Shaping a minibinder for an SCP2 domain-containing protein

The site on this SCP2 domain-containing protein, from a Candidatus Lokiarchaeota archaeon, poses a problem of mixed chemistry. Aromatic rings and leucines lie among serines, threonines, a lysine and exposed backbone, so a binder has to cover greasy surface without stranding polar groups.

Target sequence: MCPLFTGFPALIYSGLWTLKKFGILEREIPNATVLFLITDAPPAFQAIIKDGNFEMKRLEDIKKKEDLEDIRAEMAIALPSYYLLGSTDGFIRGMSEGVITIKNNNVLTILGKIASVF

Starting minibinder, 92 residues: SHFNTILGLVKLTAVNMLEGMSEEFKEELKKTFKLVLRILRKHDPEETESALNSPKFKQGVVDAVKKLAKLTGNEDKVDDVLKEMEDILKDD

All structures and binding outcomes here are computational estimates, and none has been measured.

Two binder helices form most of the starting interface. The first runs from the target's Leu85 past Leu11 and Ser14 to Trp17, Lys21 and Phe22. The second meets the target's loop at Leu4, Thr6 and Gly7, shares Ser14, and reaches Tyr82. Each design makes one swap in the parent sequence, meaning the best sequence so far.

In the isoleucine 39 to methionine design, the predicted interaction with the target is weakened. On the binder's second helix, Ile39 rests against target Tyr82 and Leu85. Methionine keeps Tyr82 but trades Leu85 for Ser81, and binder Asp44 stops packing against Tyr82. A flexible chain may cover this hydrophobic patch less well than a branched one, and isoleucine stays.

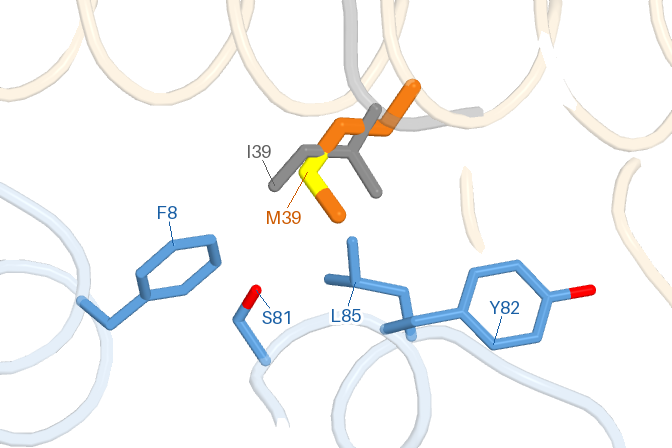
Isoleucine 39 (gray) to methionine (orange), with target Phe8, Ser81, Tyr82 and Leu85 in blue. Dashes in these pictures mark polar contacts in a single prediction; only those that persist from model to model count as bonds in the text.

The computed outcome of glutamate 28 to aspartate is a loss in engagement of the target. Glu28, on the binder's second helix, lies against target Thr6. Aspartate keeps the charge on a shorter chain and touches Phe5 as well, while binder Asn16 gains a hydrogen bond to target Ser14. These added contacts do not explain the loss, and the swap is dropped.

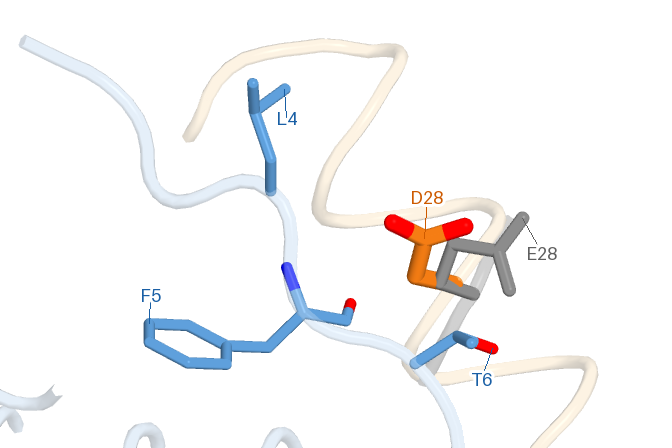
Glutamate 28 to aspartate, beside target Leu4, Phe5 and Thr6.

With threonine 5 changed to isoleucine, the modelled affinity moves downward. Thr5, early in the binder's first helix, hydrogen bonds to the backbone of target Leu85. Isoleucine touches Leu85 and neighbouring Gly86 but has no hydroxyl to offer. That missing bond plausibly outweighs both the packing and a new hydrogen bond from binder Asn16 to target Ser14. Threonine remains.

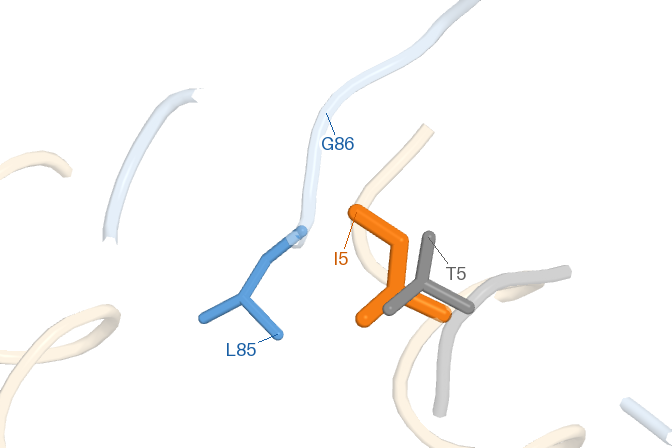
Threonine 5 to isoleucine, near target Leu85 and Gly86.

Swapping leucine 12 to isoleucine is predicted to make the binder more potent at binding than the parent sequence. This first-helix position keeps its contacts with target Ser14 and Phe118 and adds Gly15. Elsewhere, binder Phe25 reaches target Pro3, and binder Leu68 reaches target Phe22. Branching closer to the backbone may suit the shallow surface that a glycine leaves on a helix. This design becomes the parent sequence.

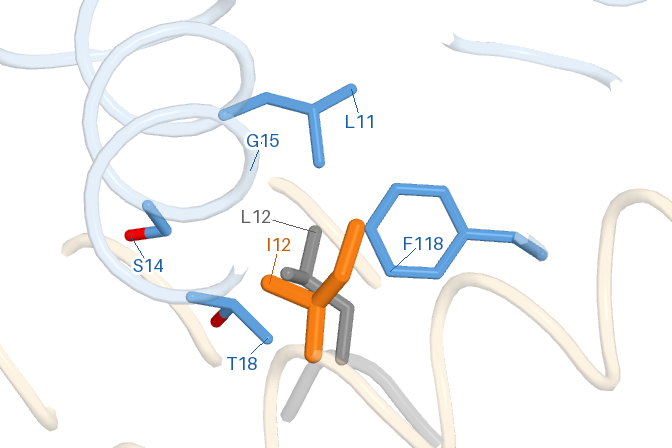
Leucine 12 to isoleucine, among target Leu11, Ser14, Gly15, Thr18 and Phe118.

In the valine 36 to phenylalanine design, the modelled interaction is greatly weakened. Val36 faces target Leu85 from the binder's second helix, and with phenylalanine there the complex cannot be placed reliably. The ring is probably too large for the space between the proteins, so valine is retained.

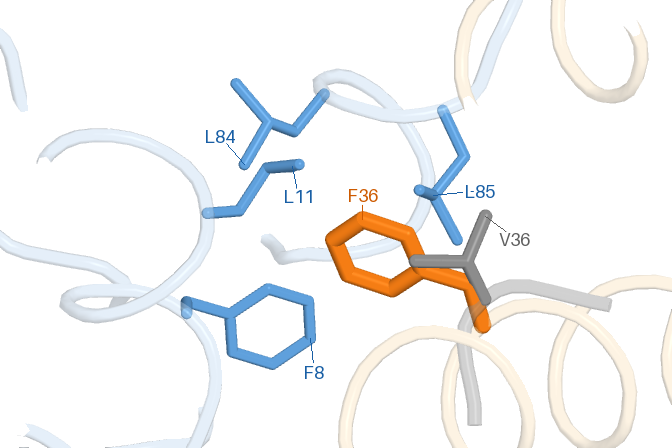
Valine 36 to phenylalanine, with target Phe8, Leu11, Leu84 and Leu85.

For glutamate 19 to lysine, the predicted result is a large loss of engagement. Glu19, late in the binder's first helix, lies against target Trp17 and forms a salt bridge with target Lys21. The variant has no dependable bound arrangement. Reversing the charge would put two positive groups together, a likely cause, and the swap is discarded.

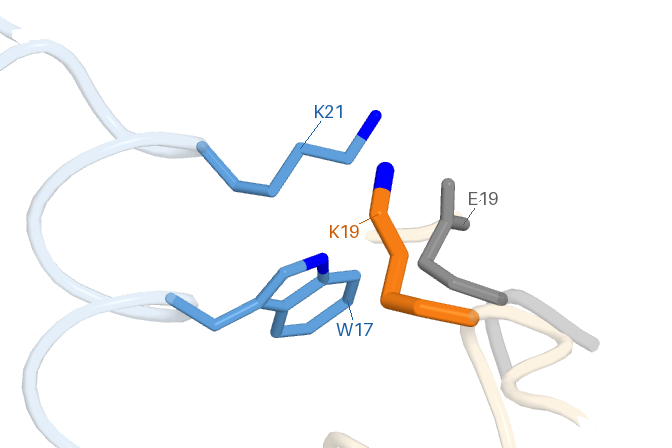
Glutamate 19 to lysine, beside target Trp17 and Lys21.

Under the swap of leucine 40 to tryptophan, the expected affinity falls. Leu40, on the binder's second helix, only grazes target Leu85. Tryptophan covers target Tyr82, Leu85 and Gly86 and hydrogen bonds to the Tyr82 backbone. Although other contacts appear too, binder Val36 and Ile39 both lose Leu85, suggesting that the indole displaces useful packing. Leucine stays.

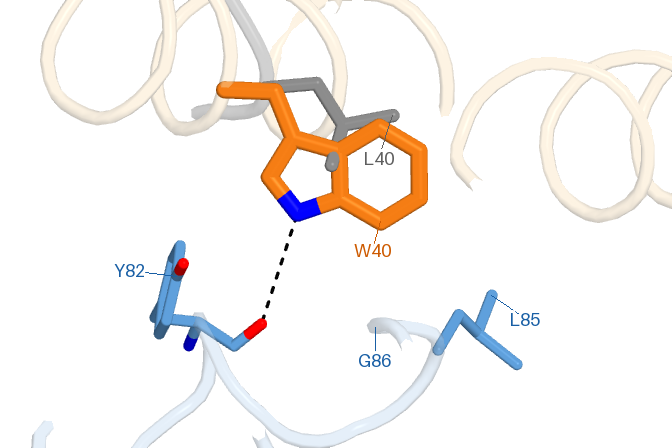
Leucine 40 to tryptophan, with target Tyr82, Leu85 and Gly86.

Changing asparagine 16 to serine is predicted to leave the binder far less potent at binding than the parent sequence. Asn16 sits on the binder's first helix against target Trp17, and the serine design yields no trustworthy model of the complex. Serine is also polar but may be too short to bridge the gap. Asparagine is kept.

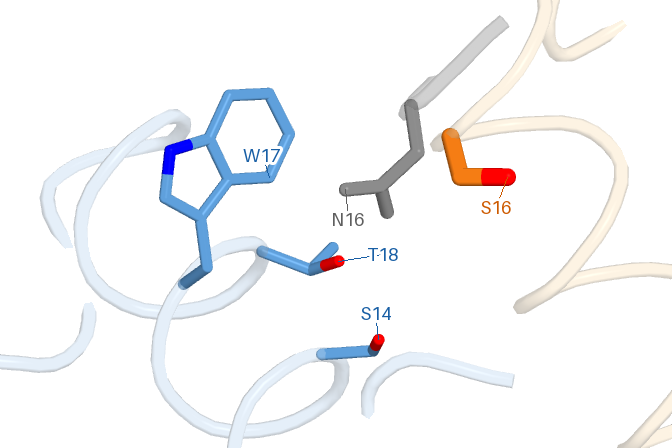
Asparagine 16 to serine, near target Ser14, Trp17 and Thr18.

In the histidine 2 to tyrosine design, the computed interaction is weakened. His2, at the start of the binder, merely brushes target Tyr82, Leu85 and Gly86. Tyrosine hydrogen bonds to Tyr82 and leans on Gly86, but binder Phe25, Leu35 and Ile39 lose target Pro3, Phe8 and Tyr82, respectively. A bond at the rim may not repay those losses, and histidine remains.

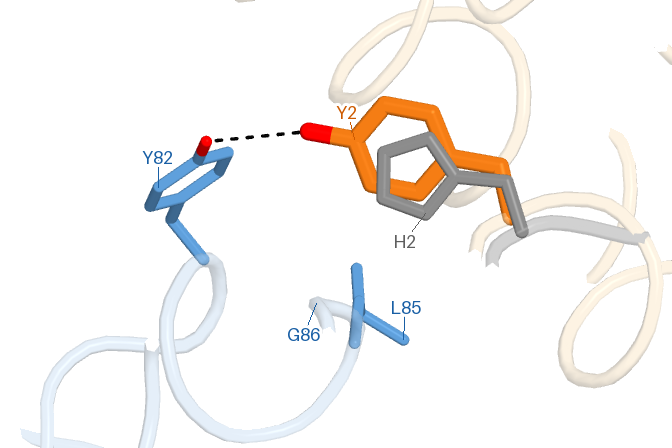
Histidine 2 to tyrosine, beside target Tyr82, Leu85 and Gly86.

The modelled outcome of glutamate 28 to alanine is a large loss of engagement. Binder Glu28 contacts target Thr6, whereas the alanine design cannot be positioned with confidence. Together with the aspartate result, this suggests that reach along the target's loop matters, perhaps with charge contributing. The parent sequence stands.

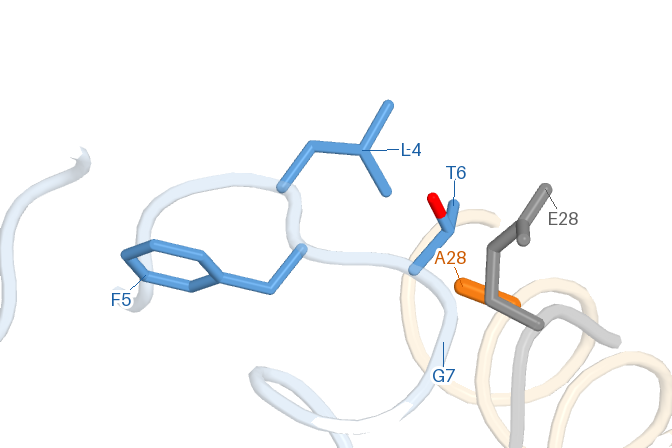
Glutamate 28 to alanine, with target Leu4, Phe5, Thr6 and Gly7.

With leucine 29 changed to lysine, the predicted affinity drops sharply. In the parent sequence, this second-helix leucine nestles against target Leu11 and Ser14. No convincing complex emerges with lysine, probably because its charge would be buried without a partner. The swap is rejected.

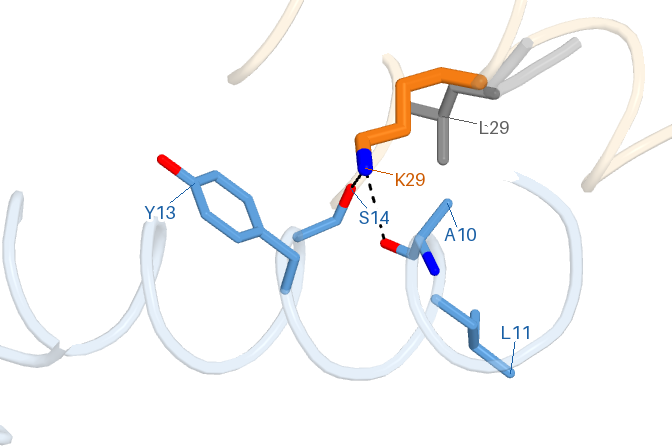
Leucine 29 to lysine, among target Ala10, Leu11, Tyr13 and Ser14.

Swapping aspartate 92 to asparagine is expected to leave the binder about as potent at binding as the parent sequence. This is the binder's last residue, and neither side chain holds a lasting contact with the target, which fits the result. Binder Phe25 exchanges target Pro3 for Cys2. The swap is not carried forward.

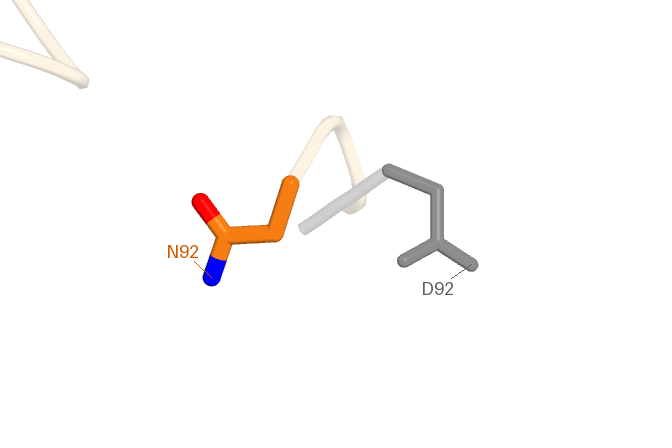
Aspartate 92 to asparagine, with no target residue near enough to draw.

In the leucine 29 to valine design, the predicted interaction is roughly preserved. Valine keeps target Ser14 but no longer reaches Leu11. Binder Met21 gains target Tyr13, while binder Glu19 loses its packing with target Trp17. A smaller aliphatic group seems tolerable here, but it brings no clear benefit and leucine stays.

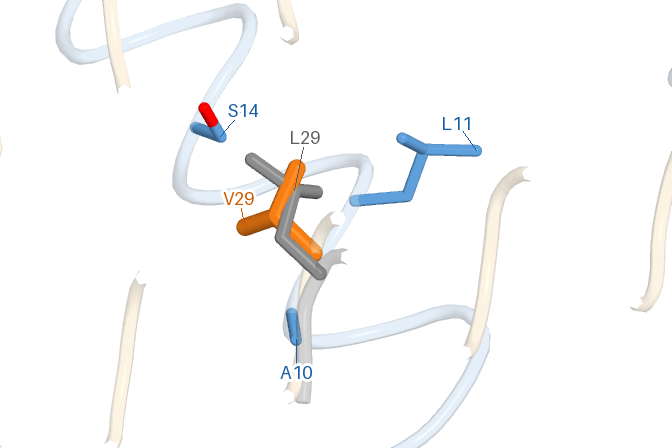
Leucine 29 to valine, near target Ala10, Leu11 and Ser14.

For leucine 29 to phenylalanine, the computed result is a large loss of engagement. The ring keeps target Leu11 and Ser14 and adds Ala10. Despite some gains elsewhere, binder Thr5, Leu9 and Ile12 lose packing against target Leu85, Leu11 and Gly15, respectively. Bulk on the second helix may therefore unseat the first, and the swap is dropped.

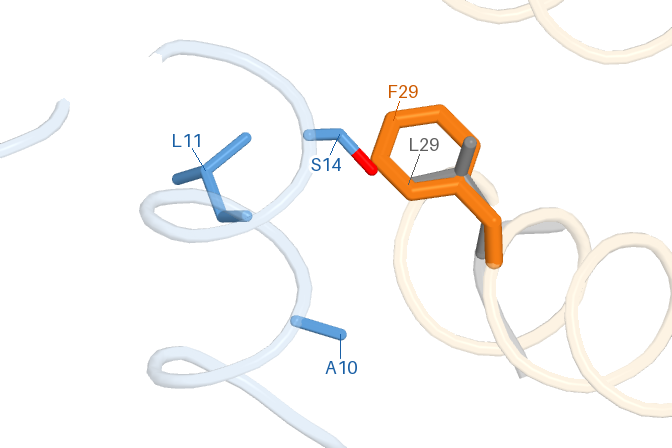
Leucine 29 to phenylalanine, with target Ala10, Leu11 and Ser14.

Under the swap of leucine 9 to methionine, the modelled affinity hardly moves. Either side chain reaches target Leu11 from the first helix, though binder Phe25 loses target Pro3 and binder Leu29 loses Leu11. Methionine appears to be an adequate hydrophobic substitute of similar size. The parent sequence keeps leucine.

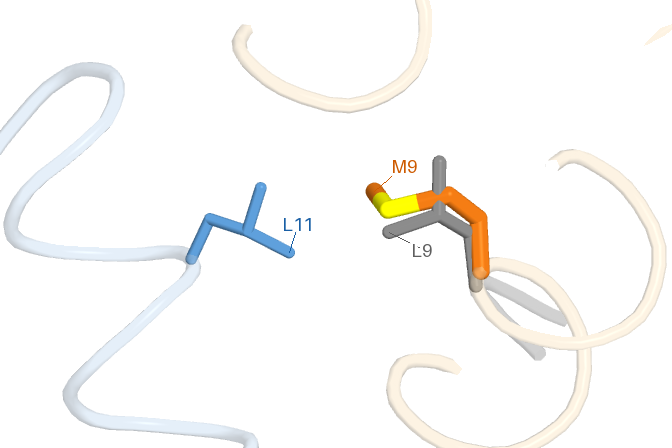
Leucine 9 to methionine, beside target Leu11.

Changing phenylalanine 25 to histidine is predicted to make the binder more potent at binding than the parent sequence. Phe25, on the binder's second helix, spreads over target Pro3, Ala10, Tyr13 and Ser14. Histidine touches less, resting on Tyr13, but hydrogen bonds to Ser14. Binder Asn16 also gains packing with Ser14 and a hydrogen bond to target Thr18. Giving these polar target residues partners may be worth more than broad nonpolar cover. His25 joins Ile12 in the parent sequence.

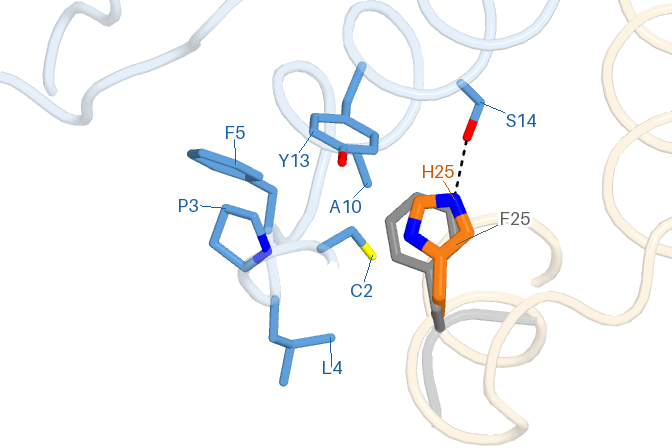
Phenylalanine 25 to histidine, with target residues including Pro3, Ala10, Tyr13 and Ser14.

In the histidine 43 to tryptophan design, the computed interaction is greatly weakened. Both rings meet target Tyr82 from the end of the second helix. The differences lie far away, where binder Ile12 trades target Gly15 for Val117 and binder Val15 loses target Thr18 and Phe22. The larger ring may tilt the binder off that side of the site. Histidine stays.

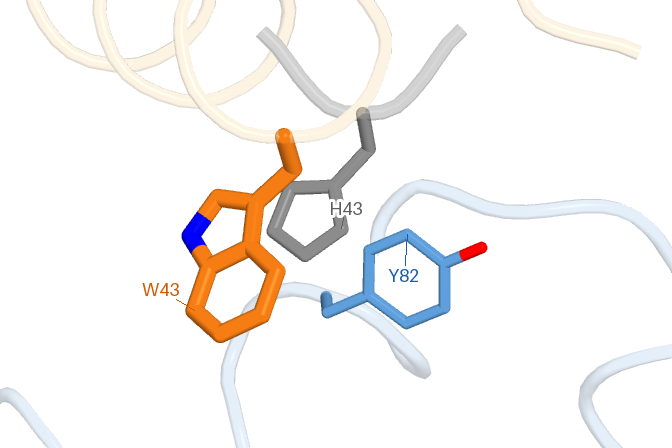
Histidine 43 to tryptophan, beside target Tyr82.

The predicted outcome of valine 36 to alanine is an improvement in engagement. Alanine still touches target Leu85, and now binder Leu40 settles against it too, while binder Ile39 gains target Phe8. Binder Thr72 loses target Phe22. A smaller side chain may let the second helix sit closer, which also fits the result with phenylalanine here. Ala36 enters the parent sequence.

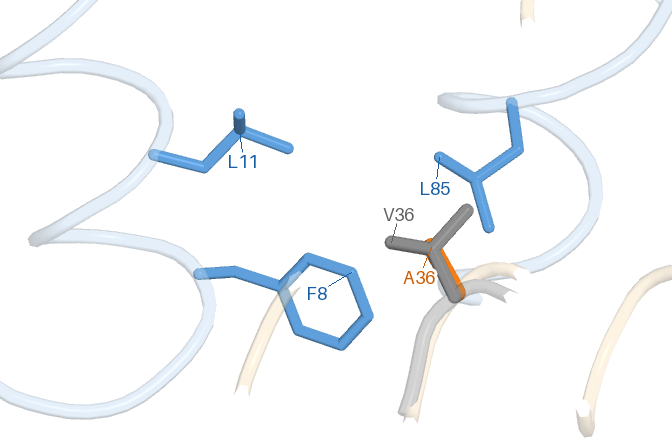
Valine 36 to alanine, near target Phe8, Leu11 and Leu85.

With lysine 67 changed to asparagine, the expected affinity stays about level. Neither residue makes a persistent target contact from this position on the binder's fourth helix. Binder Thr72 regains target Phe22 without evident benefit, and the swap is not adopted.

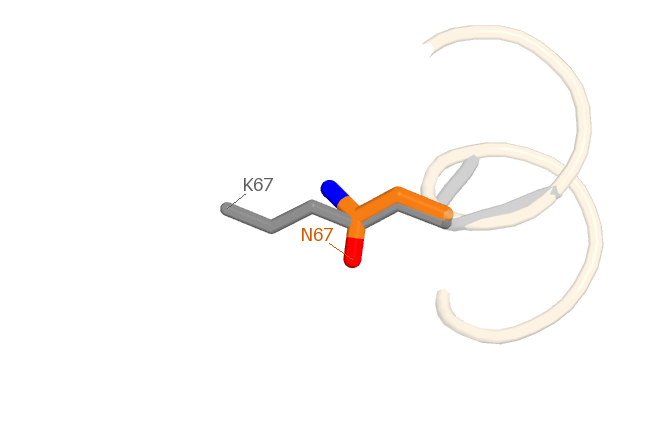
Lysine 67 to asparagine, with no target residue close enough to show.

The best design combines leucine 12 to isoleucine, phenylalanine 25 to histidine and valine 36 to alanine. It is predicted to bind far better than the starting minibinder, and its interface is modelled with confidence.

Final sequence: SHFNTILGLVKITAVNMLEGMSEEHKEELKKTFKLALRILRKHDPEETESALNSPKFKQGVVDAVKKLAKLTGNEDKVDDVLKEMEDILKDD

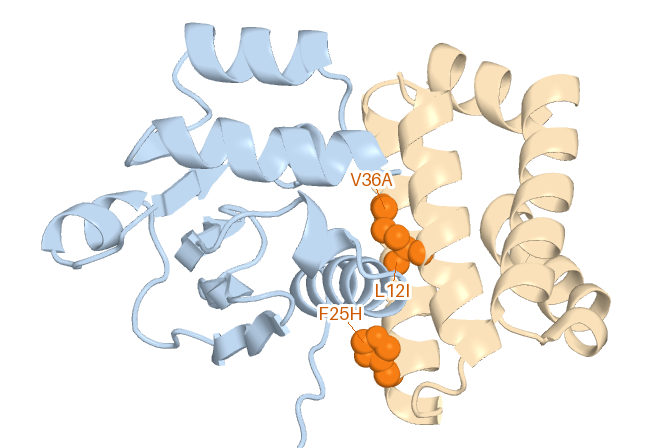
The whole final complex, with the target pale blue, the binder pale orange and side chains that differ from the start as orange spheres.

The predictions favor compact hydrophobic side chains in the middle of this interface. On the binder, that means isoleucine at 12 over target Gly15 and Phe118, leucine or methionine at 9 against target Leu11, and leucine or valine at 29 beside target Ser14. Alanine at 36 appears to leave room for binder Ile39 and Leu40 to cover the patch formed by target Phe8, Tyr82 and Leu85.

They also favor polar groups with suitable reach and charge. Binder His25 pairs with target Ser14, binder Asn16 with target Thr18, and binder Glu19 with target Lys21. Binder Thr5 bonds to the backbone of target Leu85, and a full-length glutamate at 28 lies along target Thr6. The hydrogen bonds from binder Thr32 and Asp44 to target Gly7 and Tyr82 appear in both the starting and final models, although no swap tests them.

The models disfavor larger aromatic rings at binder positions 2, 29, 36, 40 and 43, lysine at 19 or 29, shorter side chains at 16 or 28, isoleucine at 5 and methionine at 39. Extra contacts at one position are a poor guide when they cost packing elsewhere, and the predictions favor side chains that let both helices lie against the target together.